# Side-chain substitutions in a minibinder against ribonuclease VapC

The target was ribonuclease VapC from Thermus.

Target sequence: MSLTALDTGFFVRLLQGDGRAVDRWRALVEGEGEGVVSGLSLVELLRLSLKGAIGRKDAELLLDAIPAVCRVVWLDWTVGERSARLSHGLALPLVDALVLATALEAGAEELWTTDAHLTAYEGRTRVVGL

Starting binder: SAEEVIQLFKEALEEAFNSIQENEKDIGIKKRFLEGKYLSYVANFIAKYPREVTPAVEAEFKKIFMDLYASIN

Here is the predicted structure of the unmutated complex.
């Protein structure tokens, strides 16, 4: 089965009713493949709700649903070291590099993101821009 | 009980439905919002109530969703 990495931007688009995000989420919820999400994306979703950029109930729902559907990967040195090398080698902001490193370490076939920096990555993981 | 879980799901999704109806104008967007909420609540309820959420209960969740989806205007 496929392994799909999803970042904060994916979930923001899901909350906005983006058709591609909804379709991909449906597949994962229905067990058609596996999801992986960096713990940083959970932190970012919470912060967005605290700033009022997304609704509190929306954030609470996702913070419960994401761990139920996806494997949540928290930063460790393996991911951190890879992110530093990616950030340097690809001139990526460090947060973007952490997201990418998480996807690569998990062996994700795809990474779904709204981040333009990440869509320039060409390698093992296919980056799908929303 | 299964009946209580179904009622909790219904209340959660109806609240989302009412909020969507009040805050969006485009019917297509409303439908996608509701579907996204439905999917996330299904995942949440399966995790929270693993004994109660049988395939029969999931079918009830879907019926609730389909009725609300059809009611979007």
């Amino acid at each position: 089965m496929s392994l799909t990495a999803l970042d904060t931007g994916f979930f923001v688009r899901l909350l906005q009713g983006d058709g591609r995000a909804v379709d991909r989420w449906r597949a994962l919820v229905e067990g058609e493949g596996e999801g992986v999400v960096s713990g940083l994306s959970l932190v970012e979703l919470l912060r967005l709700s605290l700033k009022g950029a997304i609704g509190r109930k929306d954030a609470e729902l996702l913070l419960d649903a994401i761990p139920a559907v996806c494997r949540v990967v928290w930063l460790d040195w393996t991911v951190g070291e890879r992110s530093a090398r990616l950030s340097h080698g690809l001139a990526l902001p460090l947060v973007d590099a952490l997201v990418l490193a998480t996807a690569l370490e998990a062996g994700a076939e795809e990474l779904w993101t709204t981040d333009a920096h990440l869509t320039a990555y060409e390698g093992r993981t296919r980056v799908v821009g929303l | 009980s299964a009946e209580e879980v179904i009622q909790l799901f219904k209340e959660a999704l109806e609240e989302a439905f009412n909020s969507i109806q009040e805050n969006e104008k485009d019917i297509g967007i409303k439908k996608r919002f509701l579907e996204g909420k439905y999917l996330s609540y299904v995942a949440n309820f399966i995790a929270k109530y693993p004994r109660e959420v049988t395939p029969a209960v999931e079918a009830e969740f879907k019926k609730i969703f389909m009725d609300l989806y059809a009611s979007i205007n």

All structures and outcomes here were predicted by computation, and none was checked by experiment.

## Round 1

The starting binder received Arg32Asn + Lys37Ala + Asn73Ser. Arg32 had rested against target Gly17 and Gly19 and formed a salt bridge with Asp23, close to the like-charged Arg26. Binder Lys37 had paired with target Asp58, while Asn73, in a binder loop, had no lasting contact.

The variant ranked far worse, so the start remained the working design. No reliable binding mode emerged. Losing charge pairing may have mattered, but the substitutions could not be judged separately.

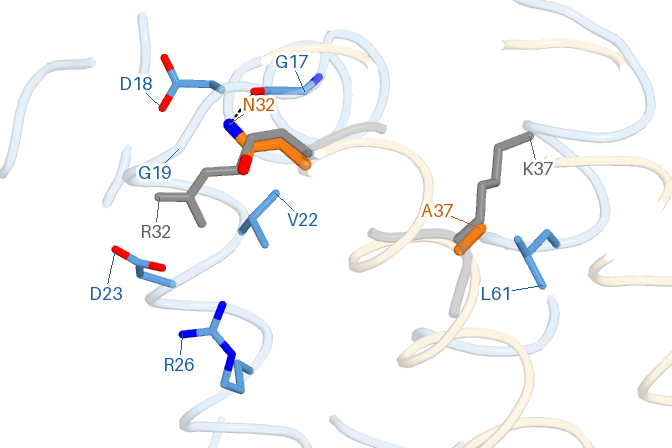
Arg32Asn + Lys37Ala (old side chains gray, new ones orange) with target Gly17, Gly19, Asp23 and Leu61 (blue). These views use one predicted model apiece and draw its polar contacts as dashes; the description keeps to bonds found in a majority of the models.

## Round 2

Arg32Thr + Lys37Tyr + Leu39Trp changed the same two basic residues along with Leu39, which had nestled against Trp25, Arg26 and Val29 on a target helix.

By the score this was far inferior, and its placement on the target was uncertain. Threonine could not reproduce arginine's reach or charge, and tryptophan may have been too bulky for the leucine's space.

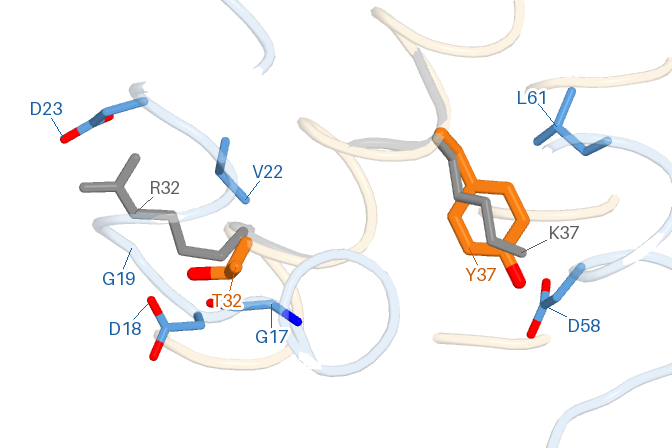
Arg32Thr + Lys37Tyr, overlaid on the earlier pose, with target Gly19, Asp23 and Asp58.

## Round 3

Next came Glu35Asp + Ala43Leu + Ala47Arg, all in the binder's second helix. Glu35 had touched target Val22 and formed a salt bridge with Arg26. Ala43 had grazed target Ala65, Ala68 and Val69, and Ala47 had grazed target Ala68.

The combination ranked far worse and could not be placed with confidence. Aspartate kept the charge but shortened its reach, and larger residues in place of the alanines may have held the helices apart.

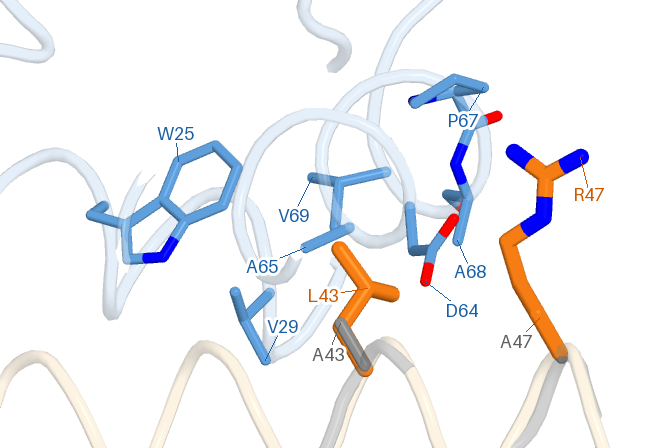
Ala43Leu + Ala47Arg, overlaid on the earlier pose, with target Ala65, Ala68 and Val69.

## Round 4

Leu39Val + Ala43Leu altered the leucine lying against target Trp25, Arg26 and Val29, and the alanine facing target Ala65, Ala68 and Val69.

This pair was far inferior by the score, with no dependable complex. Both sites stayed hydrophobic, which suggested a problem of shape: valine is shorter and less suited to helices than leucine, while leucine needs more room than alanine.

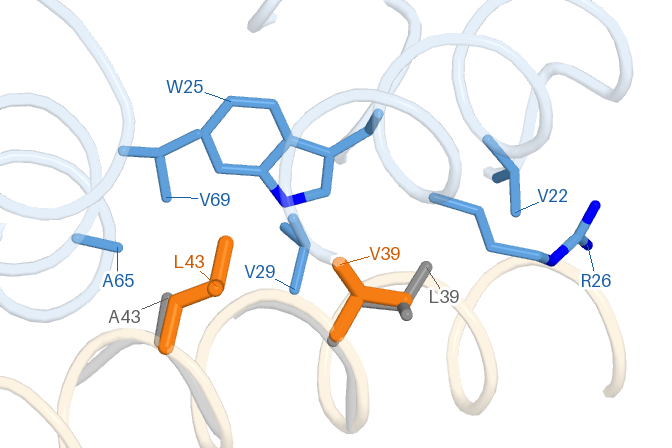
Leu39Val + Ala43Leu, overlaid on the earlier pose, with target Trp25, Val29, Ala65 and Val69.

## Round 5

Arg32Met + Tyr41Lys + Asn44Asp replaced the partner of target Asp23, a tyrosine resting on target Leu61, and an asparagine lightly touching target Leu61 and Asp64.

It ranked far worse, and its contacts could not be trusted. Methionine offered length without a positive charge, and the new aspartate may have been repelled by target Asp64.

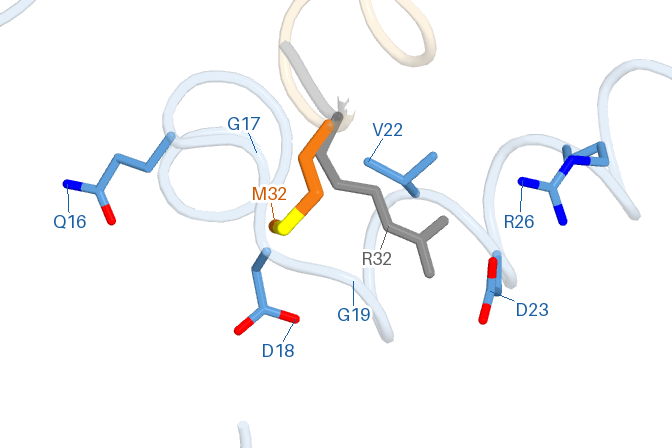
Arg32Met, overlaid on the earlier pose, with target Gly17, Gly19, Asp23 and Arg26.

## Round 6

In Glu35Tyr + Tyr41Leu, the outgoing glutamate had contacted target Val22 and Arg26, and the outgoing tyrosine had leaned on target Leu61.

The result was far inferior by the score and had no well-defined pose. Loss of the salt bridge to target Arg26 was a plausible cause, though neither substitution was made alone.

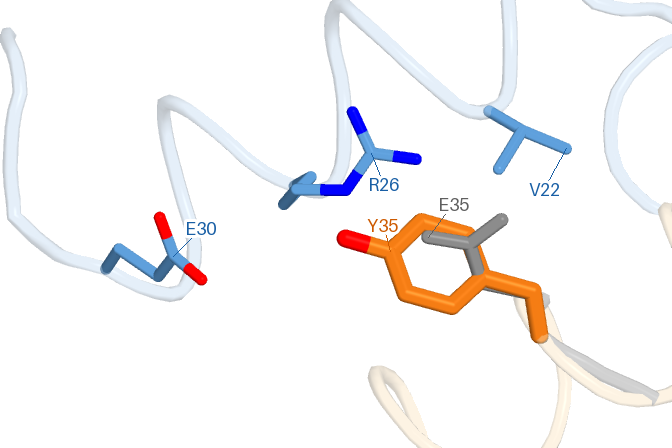
Glu35Tyr, overlaid on the earlier pose, with target Val22, Arg26 and Glu30.

## Round 7

Arg32Leu + Lys37Tyr exchanged the residues that had paired with target Asp23 and Asp58, respectively.

The variant ranked far worse, with an unreliable binding geometry. Leucine was probably a poor match for a patch made largely of glycine backbone and an acidic side chain, although the tyrosine could also have contributed.

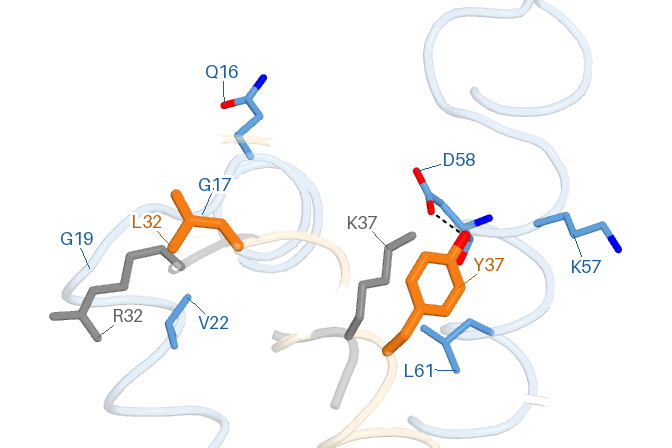
Arg32Leu + Lys37Tyr with target Gly17, Gly19, Asp58 and Leu61.

## Round 8

Arg32Val + Lys37Arg + Ala47Ile again changed the partners of target Asp23 and Asp58, together with the alanine beside target Ala68.

By the score it was far inferior, and no convincing complex was predicted. Keeping a positive charge at binder position 37 was not enough, which pointed toward the loss of Arg32 or the added bulk at 47.

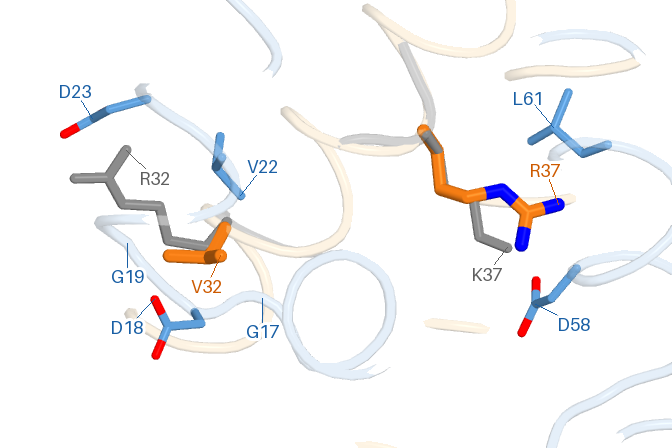
Arg32Val + Lys37Arg, overlaid on the earlier pose, with target Asp23, Asp58 and Leu61.

## Round 9

Phe33Tyr + Asn44Ser changed a ring that had lain against target Leu15 and Gln16, and the asparagine at the edge of target Leu61 and Asp64.

This variant ranked far better and became the working design. Tyr33 only brushed target Leu15 and Gly17, and Ser44 kept the asparagine's light contacts. The contacts did not explain so large a gain, and neither substitution could be credited alone.

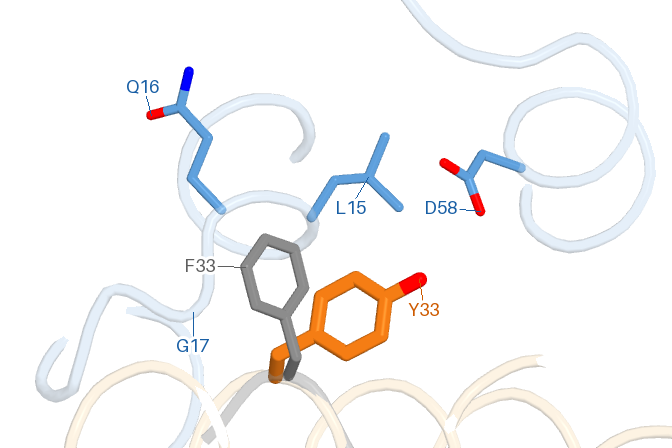
Phe33Tyr with target Leu15, Gln16, Gly17 and Asp58.

## Round 10

Ile29Leu + Glu35Ala was made on the new working design. Ile29 had skimmed target Gln16 and Gly17, while Glu35 had retained its contacts with target Val22 and Arg26.

The pair was far inferior by the score and could not be positioned reliably. Alanine cannot form a salt bridge, so the result fitted the earlier hints that the binder's glutamate mattered.

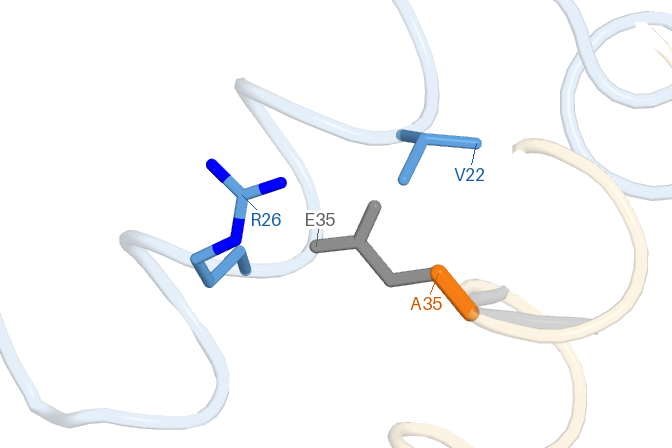
Glu35Ala, overlaid on the earlier pose, with target Val22 and Arg26.

## Round 11

Arg32Val + Lys37Val followed. In the working design, Arg32 had lain across target Gly17, Gly19 and Val22, hydrogen-bonded to the Gly19 backbone and paired with Asp23. Binder Lys37 had still paired with target Asp58.

The variant ranked far worse, leaving the pose unresolved. Valine could supply none of those polar interactions, and its branching near the backbone may also have weakened the binder's helix.

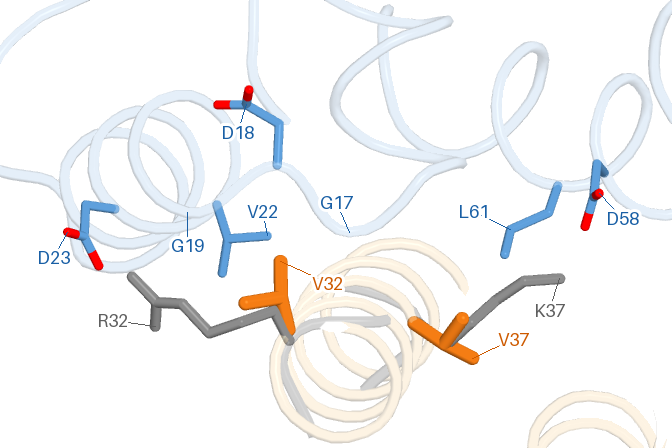
Arg32Val + Lys37Val, overlaid on the earlier pose, with target Gly19, Asp23 and Asp58.

## Round 12

Ser19Ala + Lys37Ala + Ile46Arg replaced the lysine paired with target Asp58 and two residues without steady target contacts, Ser19 in the binder's first helix and Ile46 in its second.

It was superior by the score, and all three substitutions were carried forward. Arg46 hydrogen-bonded to the backbone of target Val29, Ala37 just reached target Leu61, and Ala19 made no lasting contact. Binder Tyr33 now lay against target Asp58 and hydrogen-bonded to it.

The tyrosine may thus have taken over the lysine's partner while the arginine added an anchor. Alanine also favors helices, but the individual contributions were not separated.

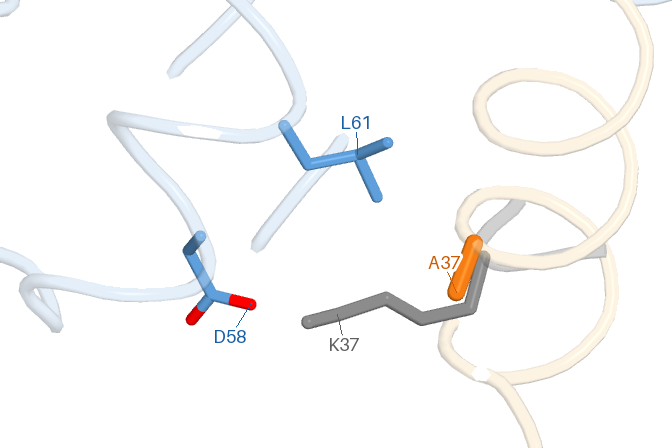
Lys37Ala with target Asp58 and Leu61.

## Round 13

Glu35Ile + Ala37Leu placed hydrophobic side chains where glutamate had met target Val22 and Arg26 and alanine had grazed target Leu61.

This ranked far worse than the working design. The binder adopted a different pose, with Ile35 against target Leu61, Asp64 and Ala65, and Leu37 against target Val29. Trading a charge pair for greasy surface may have removed a feature that set the helix's orientation.

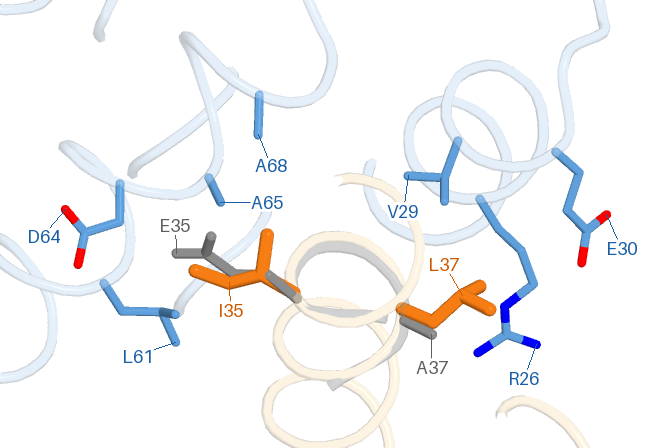
Glu35Ile + Ala37Leu, with the old binder overlaid on the new pose, beside target Val29, Leu61, Asp64 and Ala65.

## Round 14

Gly36Ala + Tyr41Leu changed a glycine in faint contact with target Leu14, Val22 and Trp25, and the tyrosine on target Leu61.

The variant ranked about the same and was not carried forward. Ala36 settled against target Leu14, and Leu41 maintained the contact with target Leu61, suggesting that a ring was not essential there. Binder Arg32 gained a hydrogen bond to the target Gly17 backbone and moved away from Arg26, but lost its Gly19 contact and Asp23 salt bridge. Gains and losses may have cancelled.

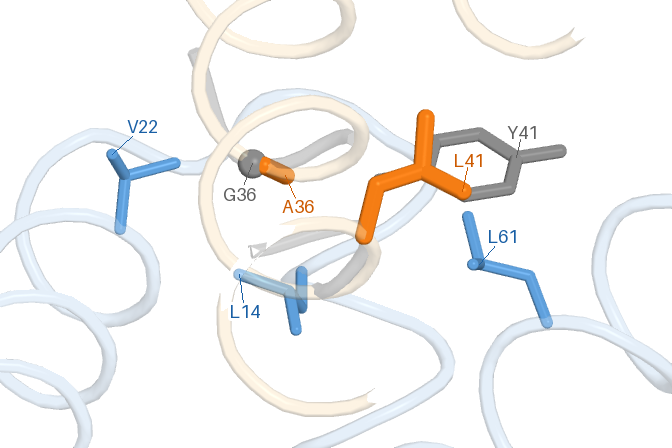
Gly36Ala + Tyr41Leu with target Leu14, Val22 and Leu61.

## Round 15

Glu15Met + Ala43Glu involved two lightly engaged residues. Glu15, in the binder's first helix, had just reached target Lys57, and Ala43 had faced target Val29, Ala65, Ala68 and Val69.

By the score the variant was far inferior, with no trustworthy pose. Pushing a larger, charged side chain into the nonpolar patch opposite position 43 seemed the likelier cause.

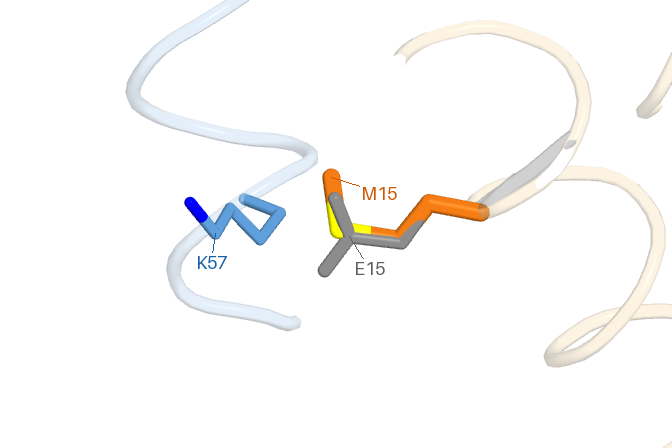
Glu15Met, overlaid on the earlier pose, with target Lys57.

## Round 16

Arg32Tyr + Ala43Leu + Arg46Val replaced the arginine paired with target Asp23, the alanine facing that nonpolar patch, and the arginine bonded to the target Val29 backbone.

It ranked far worse, and the interface could not be modelled reliably. Removing both arginines probably cost polar contacts, and leucine may again have crowded position 43.

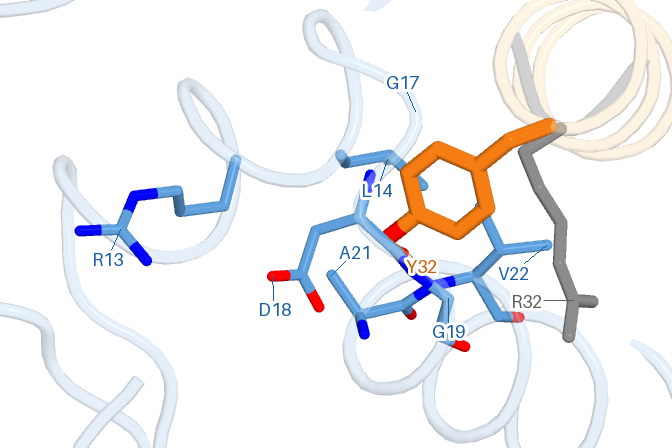
Arg32Tyr, overlaid on the earlier pose, with target Gly17, Gly19 and Val22.

## Round 17

Leu39Ser + Tyr41Glu + Arg46Met changed the leucine against target Trp25, Arg26 and Val29, the tyrosine on target Leu61, and the arginine reaching the target Val29 backbone.

The combination was far inferior by the score and lacked a clear binding mode. Serine and glutamate presumably covered the hydrophobic surfaces poorly, and methionine's side chain could not donate the arginine's hydrogen bond.

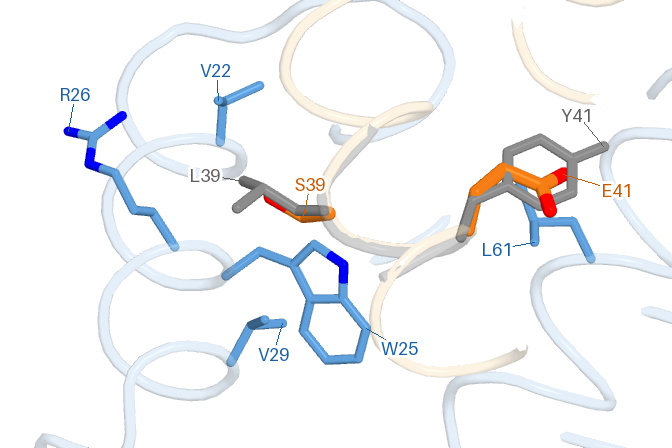
Leu39Ser + Tyr41Glu, overlaid on the earlier pose, with target Trp25, Val29 and Leu61.

## Round 18

Tyr33Lys + Leu39Asn + Tyr41Leu altered the binder's contacts with target Asp58, the target surface around Trp25, and target Leu61, respectively.

This ranked far worse, with an uncertain placement. Since Leu41 had been tolerated alongside Ala36, suspicion fell on the polar asparagine at 39 and the loss of Tyr33.

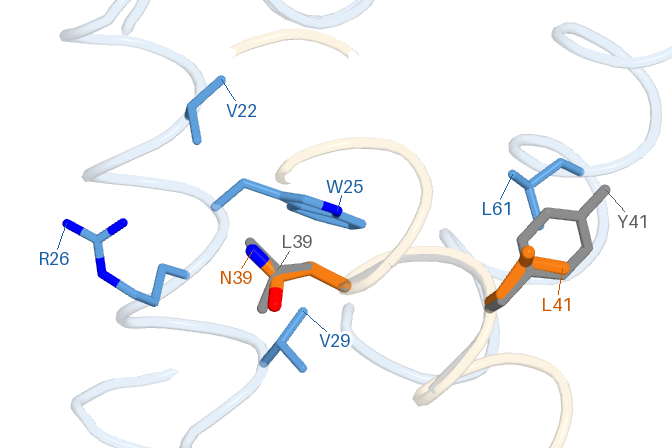
Leu39Asn + Tyr41Leu, overlaid on the earlier pose, with target Trp25, Arg26, Val29 and Leu61.

## Round 19

Tyr33Lys + Tyr41Met replaced the tyrosines that had engaged target Asp58 and Leu61.

The variant ranked worse and was not kept. In a different pose, Lys33 lay against target Ala68 and Val69, and Met41 had no steady contact. Lysine did not pair with target Asp58 despite its opposite charge, suggesting that shape mattered at position 33, although the methionine may have shared in the shift.

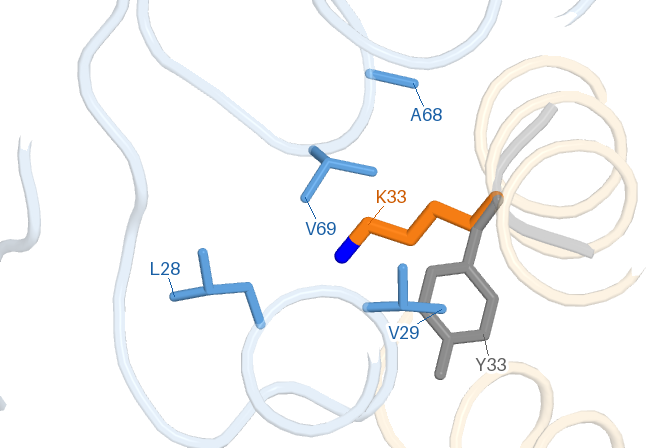
Tyr33Lys, with the old binder overlaid on the new pose, beside target Ala68 and Val69.

## The best design and what the predictions favored

The best design came from round 12. It carried Ser19Ala + Phe33Tyr + Lys37Ala + Asn44Ser + Ile46Arg, ranked far better than the start and had a confidently predicted interface.

Final binder: SAEEVIQLFKEALEEAFNAIQENEKDIGIKKRYLEGAYLSYVASFRAKYPREVTPAVEAEFKKIFMDLYASIN

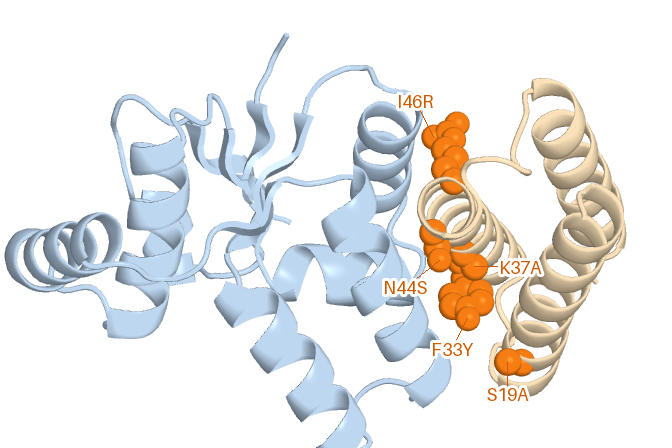
The whole final complex, with the target pale blue, the binder pale orange and side chains that differ from the start as orange spheres.

The predictions favored an interface carried by the binder's second helix, though every preference was inferred from grouped substitutions. Its center was hydrophobic: Leu39 against target Trp25, Arg26 and Val29, and tyrosine, or possibly leucine, at 41 against target Leu61. Between them, Ser40 hydrogen-bonded to target Trp25 and touched Leu61.

Around that center, the predictions favored long polar side chains. Arg32 lay over target Gly17, Gly19 and Val22 and paired with Asp23, Glu35 paired with target Arg26, and Lys48 with target Asp64. Tyr33 hydrogen-bonded to target Asp58, and Arg46 to the target Val29 backbone. In that setting, alanine sufficed at 37.

The predictions disfavored variants that replaced Arg32, Glu35 or Leu39, even with a close relative, that enlarged Ala43 or Ala47, or that put a charge at 33 or 41.